# Substitutions in a three-helix minibinder against the sigma factor SigS

A helical surface that mixes greasy side chains with charged ones sets a binder two tasks at once. It must cover leucine, isoleucine and aromatic side chains with matching nonpolar surface, and it must also satisfy the lysines, aspartate and exposed backbone groups around them. A side chain that serves one task can easily spoil the other.

The target here is the RNA polymerase sigma factor SigS from Macrococcus, possibly a single domain of it. Sigma factors direct RNA polymerase to promoters. The binder is an 87-residue minibinder. Structures and binding outcomes alike are computed here; none has been measured in a laboratory.

Target sequence: MFEETKNKYEKLIFHLIYKYHLTYDFDEFYQMALIKLWELDQSYDPNKTPNKDHYIYTKLKFFFIDEIRKLSKRNERFILMNDDIMYHNNHFNDSYDNLTLKEIKYYLSREEYQWLTLFLKGYSMKEIAADMKVSVSTIKKYKKNAQKKLTFFYHDY

Starting binder sequence: GDDEERQREVSELRRIAARVMRLAERLARRSRDEERERVLDRDAGRAVIIVLLRLDDGDVARLKRAIRFLSRVARRLEAMEEEERRR

A model of the two together, with the target as the first chain:
Amino acid sequence: MFEETKNKYEKLIFHLIYKYHLTYDFDEFYQMALIKLWELDQSYDPNKTPNKDHYIYTKLKFFFIDEIRKLSKRNERFILMNDDIMYHNNHFNDSYDNLTLKEIKYYLSREEYQWLTLFLKGYSMKEIAADMKVSVSTIKKYKKNAQKKLTFFYHDY
Amino acid sequence: GDDEERQREVSELRRIAARVMRLAERLARRSRDEERERVLDRDAGRAVIIVLLRLDDGDVARLKRAIRFLSRVARRLEAMEEEERRR
Repeated sequence: MFEETKNKYEKLIFHLIYKYHLTYDFDEFYQMALIKLWELDQSYDPNKTPNKDHYIYTKLKFFFIDEIRKLSKRNERFILMNDDIMYHNNHFNDSYDNLTLKEIKYYLSREEYQWLTLFLKGYSMKEIAADMKVSVSTIKKYKKNAQKKLTFFYHDY
Repeated sequence: GDDEERQREVSELRRIAARVMRLAERLARRSRDEERERVLDRDAGRAVIIVLLRLDDGDVARLKRAIRFLSRVARRLEAMEEEERRR
């Protein structure tokens, strides 16, 4: 049922609209993305692409890139994709998303982001648990949730 | 053995990602250009994604490739920071 697909991917659509600075015409881009999402849901083939989330994300991303290029061709502002890793390829075959740190903070819970920042500073799971006054088991949960949320956009094939 | 090599590479990946993030944040804080600030913030986000993607990866070759990629990003950011100090 498309309502379930819409609910599952609605935050992704919001993310892409904000990421590409399309909020000036939010309702139009949102409706276009819903139509595209519906098409992608109907055309999805698990035999060709086992990870549906990756398929949906990749196709929606390129859909928005194409729309931005059309706007840029009509002398509209074309802000971020020209500086994307697609154009600055240093030959690391990079399938990593263009998420900014601000967007990552938006997707994570406060506790997940706090774990992440302490983790990157070099603290151990035990040290982070003590600092945040939770169990190590809780810290492992924050890690797993953050991985699930953020790697939703990336899977190696 | 192999587990020890993987753990060393994961530790190195974490360290280089943290370095990228610190450099990007410093440069973005000083930037007067919104476009440049966005690019730097993307470099920081990219480092986070790569760490989370590879943290539990069993493939040492993928870990090493990720480290090499982030090392190149870090060197680029370091060069930018040095250039700004000379102005």

In the starting model, helix 2 of the binder supplies most of the interface. Its Val48, Ile49, Leu52 and Leu53 cover target residues including Ile104, Leu116, Leu150 and Tyr154. Binder Asp41 hydrogen-bonds to target Thr100 and to the backbone of Leu101 and Lys102, while binder Arg54 and Asp56 form salt bridges with target Asp156 and Lys143. From helix 1, binder Arg14 hydrogen-bonds to the backbone of target Phe119, and Met21 rests on Leu101 and Leu120. Each step below is compared with the best design so far.

## Step 1: arginine 14 to phenylalanine, arginine 54 to asparagine

Computed for this pair: far weaker binding to the target. The starting design stays the best so far. Arg14, on helix 1, originally bonds to the Phe119 backbone and touches Gly122; Arg54, on helix 2, pairs with Asp156. The model places neither new side chain confidently, so no new contacts can be read. A likely factor is the loss of positive charge opposite Asp156, though the two substitutions are not separated.

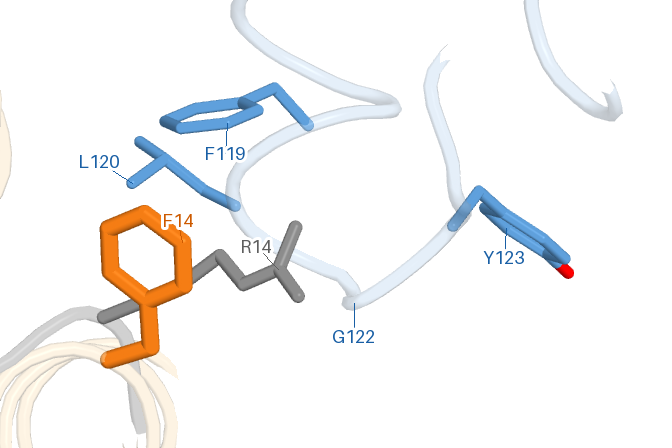
Close-up of arginine 14 to phenylalanine, with the old side chain in gray, the new one in orange, and target residues Phe119, Leu120, Gly122 and Tyr123 in blue. Each close-up shows one of several predicted models, with close polar atoms joined by dashes; a bond that most other predictions lack is treated as absent in the text.

## Step 2: arginine 14 to glutamine, methionine 21 to arginine, glutamate 35 to arginine

The binder bearing these three substitutions is predicted to stick to the target far worse than the best design so far, which is kept. Gln14 still hydrogen-bonds to the Phe119 backbone but loses Gly122. On the same helix, Met21 gives up its packing against Leu101 and Leu120, and Arg21 only grazes Thr117 and Leu120. Residue 35, on helix 2, has no steady target contact before or after. The whole pose shifts. One plausible reason is that a charged arginine suits the leucines near position 21 less well than methionine does.

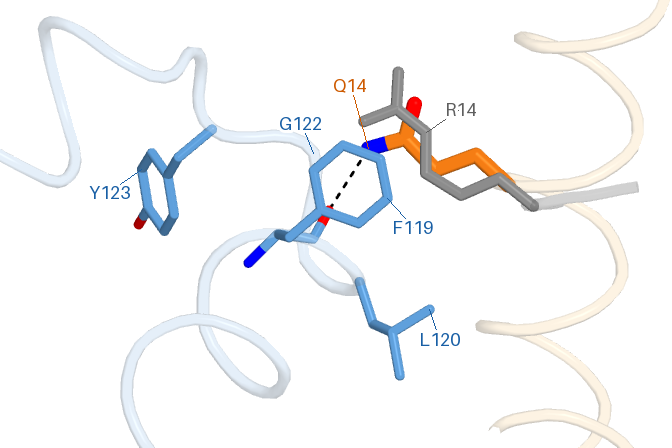
Close-up of arginine 14 to glutamine, with target residues Phe119, Leu120, Gly122 and Tyr123.

## Step 3: valine 48 to alanine, leucine 53 to phenylalanine

Within the binding region, this pair is predicted to favor binding strongly, and both substitutions are carried forward. Both sit on helix 2. Val48 touches Ile104 and Leu116; the smaller Ala48 rests on Leu120 instead. Leu53 meets Thr151 and Tyr154, whereas Phe53 also reaches Gln147 and Leu150. The pose shifts, bringing Ile50 to Tyr157, Leu52 to Ala146 and Arg54 into a hydrogen bond with Tyr154. In exchange, the Glu37 salt bridge with Lys102 is lost, as are contacts from Met21 to Leu101 and Leu55 to Lys143. The broader aromatic surface of Phe53 probably helps, but the pair was tested only together.

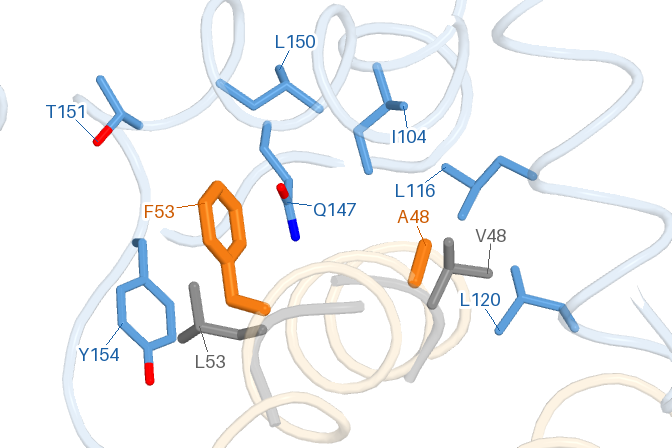
Close-up of leucine 53 to phenylalanine and valine 48 to alanine, with target residues including Leu116, Leu120, Leu150 and Tyr154, and the old binder laid onto the new pose.

## Step 4: valine 51 to isoleucine, alanine 66 to methionine

Computed for this pair: weaker binding to the target. Neither substitution is kept. On helix 2, Ile51 holds the same two neighbors as Val51, Phe119 and Leu120. On helix 3, Ala66 only grazes Tyr157, while Met66 settles against Phe92. Met21 regains Leu101, but Ile49 loses Tyr154 and Asp56 loses its hydrogen bond to Gln147. Those distant losses may account for the drop; the contacts at position 51 itself do not explain it.

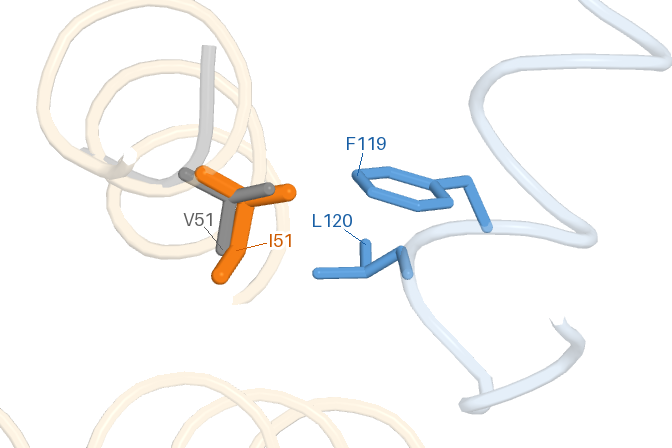
Close-up of valine 51 to isoleucine, with target residues Phe119 and Leu120, and the old binder laid onto the new pose.

## Step 5: aspartate 41 to glutamine, arginine 46 to lysine, phenylalanine 53 to tyrosine

The binder bearing these substitutions is expected to stick to the target far worse than the best design so far, which is unchanged. All three lie on helix 2. Asp41 hydrogen-bonds to Thr100 and to the backbone of Leu101 and Lys102; Gln41 keeps only contact with Thr100 and the backbone-to-backbone bond with Leu101. Lys46 rests on Asn98, where Arg46 made only marginal contact. Tyr53 gains hydrogen bonds to Thr151 but gives up Gln147 and Leu150. The lost side-chain bonds at position 41 are a reasonable explanation, though not an isolated one.

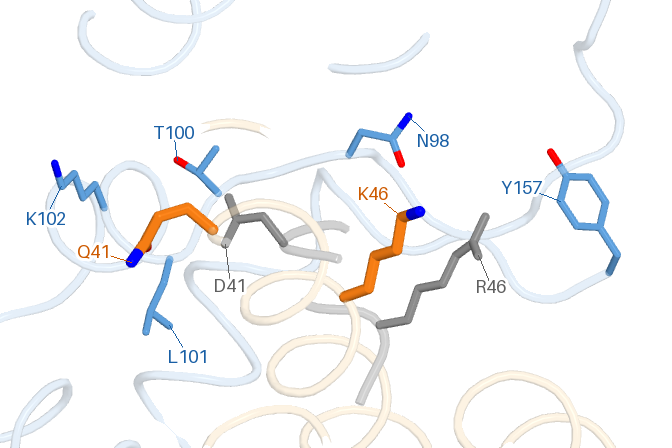
Close-up of aspartate 41 to glutamine and arginine 46 to lysine, with target residues Asn98, Thr100, Leu101, Lys102 and Tyr157.

## Step 6: aspartate 41 to lysine, isoleucine 50 to threonine, leucine 52 to asparagine

Within the binding region, this trio is predicted to disfavor binding strongly, and it is set aside. All three residues are on helix 2. Before the change, Asp41 makes its hydrogen bonds, Ile50 touches Tyr157, and Leu52 packs among Trp115, Ala146, Gln147 and Leu150. The new side chains have no reliable placement. Polar asparagine probably suits Leu52's largely greasy surroundings poorly, but the other two changes may matter as much.

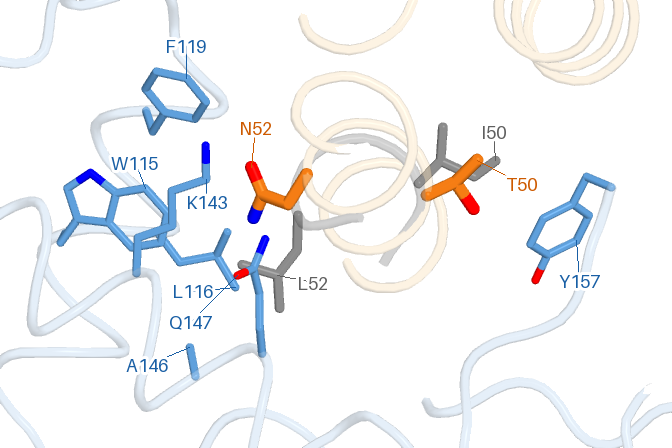
Close-up of leucine 52 to asparagine and isoleucine 50 to threonine, with target residues including Trp115, Ala146, Gln147 and Tyr157, and the variant laid onto the earlier design's pose.

## Step 7: arginine 46 to tyrosine, alanine 48 to glutamine

Computed for this pair: far weaker binding to the target. The best design so far remains in place. On helix 2, Tyr46 gains a hydrogen bond to Asn98 and packs on it and Tyr157. Gln48 trades Leu120 for Leu101, Tyr113 and Leu116, with a hydrogen bond to Tyr113. Elsewhere, Arg14 loses its bond to the Tyr123 backbone and Asp56 its bond to Gln147. The new contacts do not explain so large a drop; the cost of placing a polar amide among leucines may contribute.

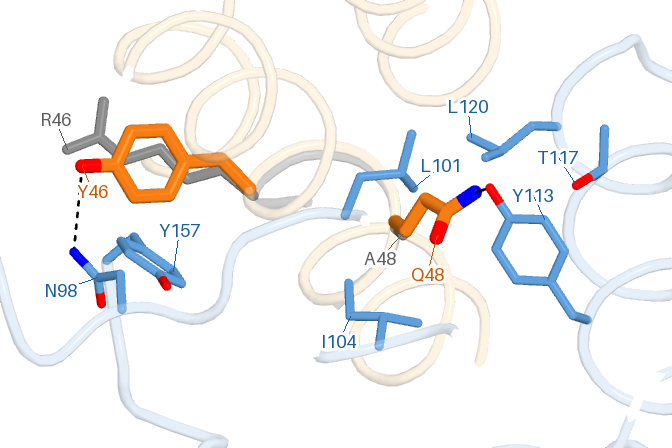
Close-up of alanine 48 to glutamine and arginine 46 to tyrosine, with target residues including Asn98, Leu101, Tyr113 and Tyr157.

## Step 8: aspartate 56 to alanine, arginine 65 to tyrosine

The binder bearing this pair is predicted to stick to the target far worse than the best design so far, so neither change is retained. Asp56, near the end of helix 2, forms a salt bridge with Lys143 and a hydrogen bond to Gln147; Ala56 only brushes Gln147. On helix 3, Arg65 pairs with Asp156 and packs on Tyr157, and Tyr65 keeps only the Tyr157 contact. Losing two opposite-charge pairings at once is a likely cause.

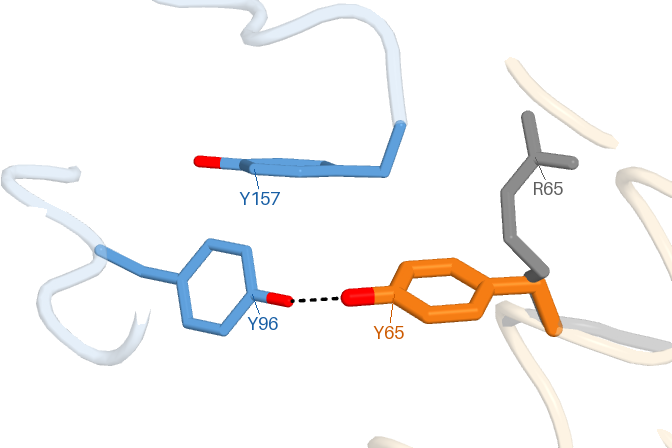
Close-up of arginine 65 to tyrosine, with target residues Tyr96 and Tyr157, and the old binder laid onto the new pose.

## Step 9: arginine 14 to phenylalanine, glutamate 35 to alanine, leucine 52 to valine

Within the binding region, this combination is expected to disfavor binding strongly, and the earlier design stands. In that design, Arg14 hydrogen-bonds to the backbone of Phe119 and Tyr123, Glu35 packs on Tyr87, and Leu52 fills a site lined by Trp115, Ala146, Gln147 and Leu150. The model is not confident about any of the replacements. Valine is smaller than leucine and may fill that site less well, but no single change can be blamed.

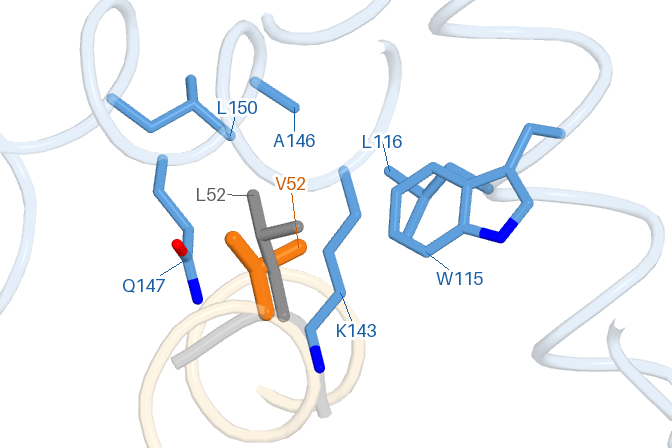
Close-up of leucine 52 to valine, with target residues including Trp115, Ala146, Gln147 and Leu150.

## Step 10: methionine 21 to isoleucine, aspartate 41 to glycine, glycine 45 to glutamate

Computed for these three: far weaker binding to the target. None is carried forward. Ile21, on helix 1, keeps Met21's contact with Leu120. On helix 2, Gly41 has no side chain to replace the aspartate's hydrogen bonds and only grazes Thr100. Glu45 packs on Leu101 and Ile104 and hydrogen-bonds to the backbone of Lys102 and Glu103, but its charge lies close to the like charge of Glu103. The pose shifts, and Arg65 loses its salt bridge with Asp156. The missing Asp41 side chain is a probable contributor.

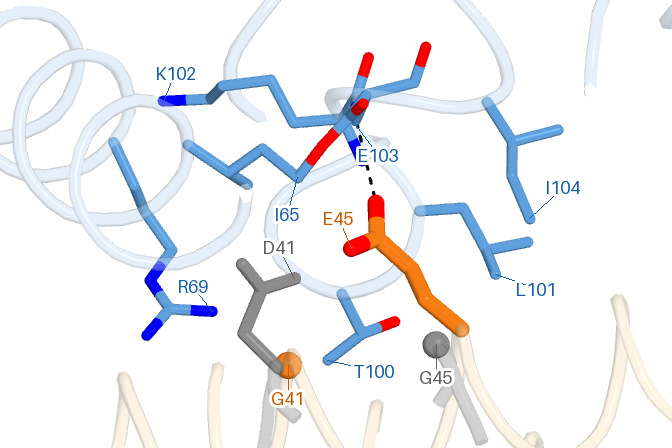
Close-up of glycine 45 to glutamate and aspartate 41 to glycine, with target residues including Thr100, Leu101, Lys102 and Glu103, and the old binder laid onto the new pose.

## Step 11: glutamate 35 to tyrosine, alanine 48 to lysine, arginine 62 to glutamine

The binder bearing these substitutions is modelled as sticking to the target far worse than the best design so far, which is retained. Glu35 and Ala48, on helix 2, pack on Tyr87 and Leu120 respectively; Arg62, on helix 3, lies at the margin near Asp156. The new side chains cannot be placed with confidence. A long, charged lysine probably fits poorly where small Ala48 meets a leucine, though the three effects are not separated.

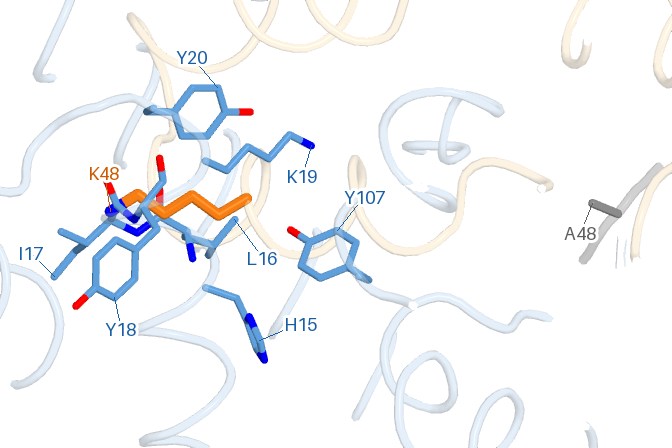
Close-up of alanine 48 to lysine, with target residues including His15, Tyr18, Tyr20 and Tyr107, and the variant laid onto the earlier design's pose.

## Step 12: aspartate 41 to leucine, arginine 54 to tyrosine

Within the binding region, this pair is predicted to disfavor binding, and it is not adopted. Both residues are on helix 2. Leu41 keeps the backbone-to-backbone bond with Leu101 and packs on Lys102, but the aspartate's side-chain hydrogen bonds disappear. Tyr54 still packs on Tyr154 and hydrogen-bonds to the backbone of His155 and Tyr157, yet cannot form Arg54's salt bridge with Asp156. Greasy leucine is a plausible mismatch for a site where aspartate makes several polar contacts.

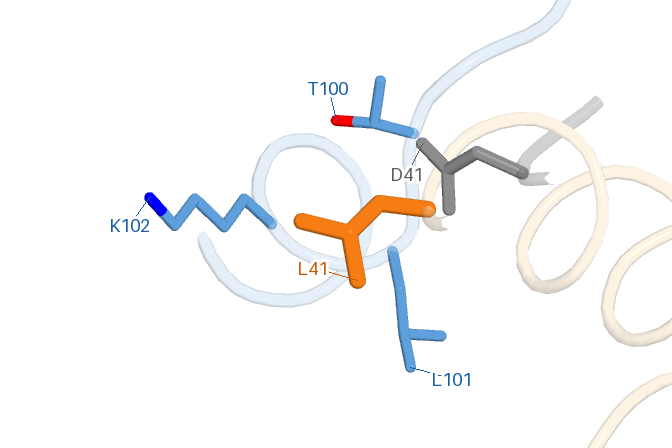
Close-up of aspartate 41 to leucine, with target residues Thr100, Leu101 and Lys102.

## Step 13: alanine 17 to glycine, arginine 38 to lysine, aspartate 41 to asparagine

Computed for this trio: far weaker binding to the target. The best design so far carries on unchanged. Position 17, on helix 1, goes from marginal contact with Leu120 to none. On helix 2, Lys38 comes within marginal reach of Asp84 and Thr100. Asn41 still packs on Thr100 and keeps the backbone-to-backbone bond with Leu101, but loses the aspartate's side-chain hydrogen bonds. Leu52 also loses Leu150. Asparagine is close to aspartate in size, so the missing negative charge may matter here.

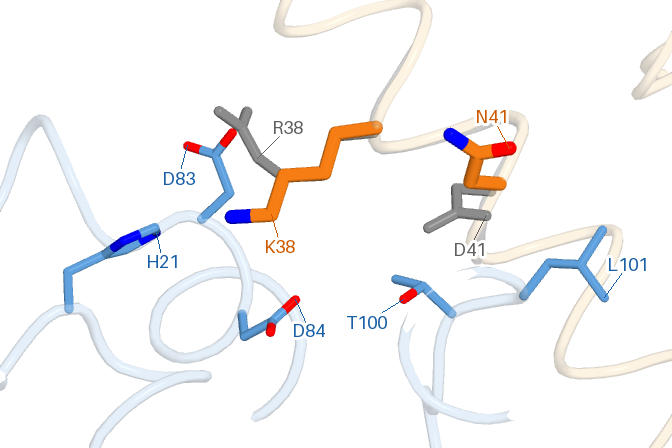
Close-up of aspartate 41 to asparagine and arginine 38 to lysine, with target residues His21, Asp83, Asp84, Thr100 and Leu101, and the old binder laid onto the new pose.

## Step 14: alanine 44 to leucine, arginine 46 to glutamine, serine 71 to methionine

The binder bearing these substitutions is predicted to stick to the target better than the best design so far, and all three are carried forward. On helix 2, Leu44 packs on Leu101, as Ala44 did, and Gln46 stays at the margin near Asn98 and Leu99. Residue 71, on helix 3, has no steady target contact either way. Elsewhere, Met21 gains Lys121, Ala48 gains Leu116 and Asp57 gains Tyr154. Leucine's larger nonpolar surface beside Leu101 may help, but the three changes are not isolated.

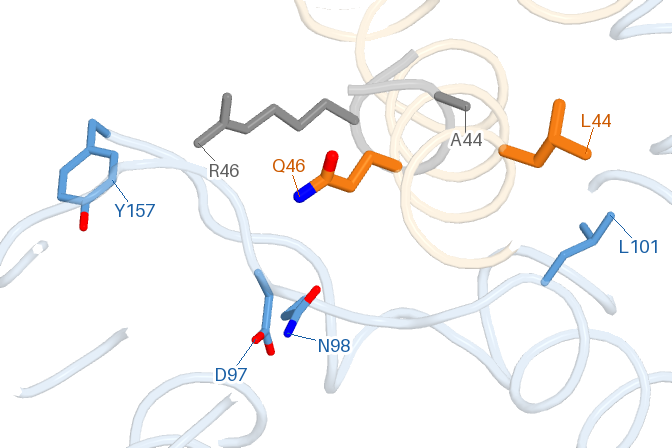
Close-up of arginine 46 to glutamine and alanine 44 to leucine, with target residues Asp97, Asn98, Leu101 and Tyr157.

## Step 15: glutamate 12 to arginine, isoleucine 49 to phenylalanine, leucine 55 to glutamate

Within the binding region, this combination is predicted to disfavor binding strongly, and it is not carried forward. Residue 12, on helix 1, has no steady target contact. On helix 2, Phe49 keeps Ile104, Leu150 and Tyr154 and adds Leu99 and Phe153. Glu55 exchanges Leu55's contact with Phe119 for a salt bridge with Lys143. Leu52 loses Leu150, and Arg54 no longer packs on Tyr154. Trading a greasy side chain for a charged one beside Phe119 may be costly, despite the added salt bridge.

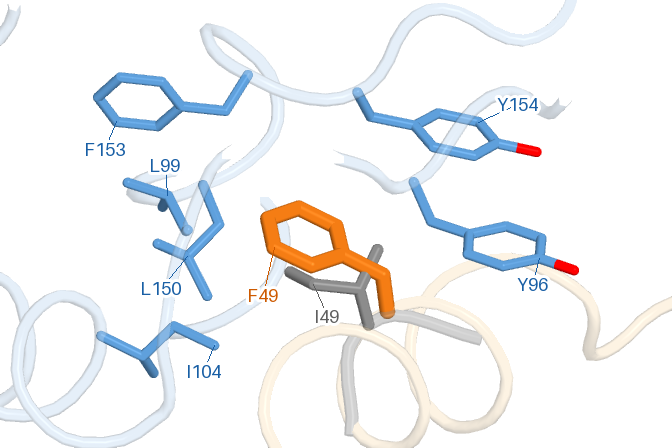
Close-up of isoleucine 49 to phenylalanine, with target residues including Leu99, Ile104, Leu150, Phe153 and Tyr154.

## The final design

The best design overall is the one from step 14. It differs from the start by alanine 44 to leucine, arginine 46 to glutamine, valine 48 to alanine, leucine 53 to phenylalanine and serine 71 to methionine. It is predicted to bind far better than the starting design, and its modelled interface is confident.

Final binder sequence: GDDEERQREVSELRRIAARVMRLAERLARRSRDEERERVLDRDLGQAAIIVLFRLDDGDVARLKRAIRFLMRVARRLEAMEEEERRR

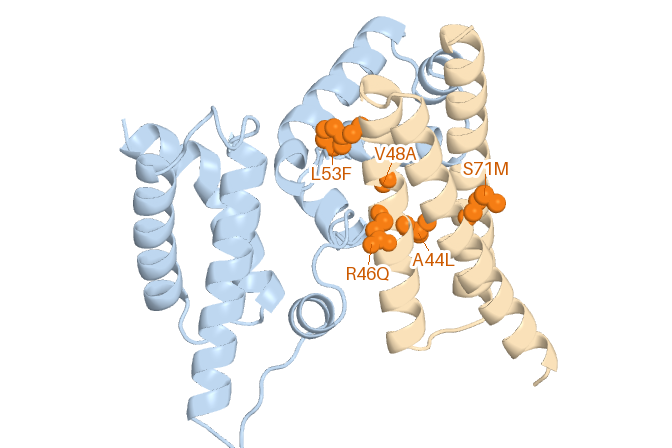
The whole final complex, with the target in pale blue, the binder in pale orange, and the side chains that differ from the start as orange spheres.

## What this target wants from a binder

The predictions favor a helix 2 that is greasy at its center and charged at chosen points. Leu52 belongs among Trp115, Leu116, Ala146 and Leu150; asparagine and valine both accompany losses there. Position 53 favors phenylalanine, against Gln147, Leu150, Thr151 and Tyr154. Position 48 seems to want something small and nonpolar, since glutamine and lysine both appear in far weaker variants. Leucine at 44, beside Leu101, belongs to an improved set.

Aspartate at 41 is the most consistent lesson: glutamine, lysine, glycine, leucine and asparagine all coincide with weaker predicted binding. Asp56 opposite Lys143 and arginine at 54 near Asp156 also look worth keeping, as does Arg14, which bonds to the backbone of Phe119 and Tyr123. Position 46 is at the margin: glutamine is in the best design, while lysine and tyrosine appear in weaker ones.

What to avoid, on these predictions, is removing those charged partners, placing polar or charged side chains in the greasy center, or judging a change by its new contacts alone. Every step combines substitutions, so these preferences remain inferences, best tested one change at a time.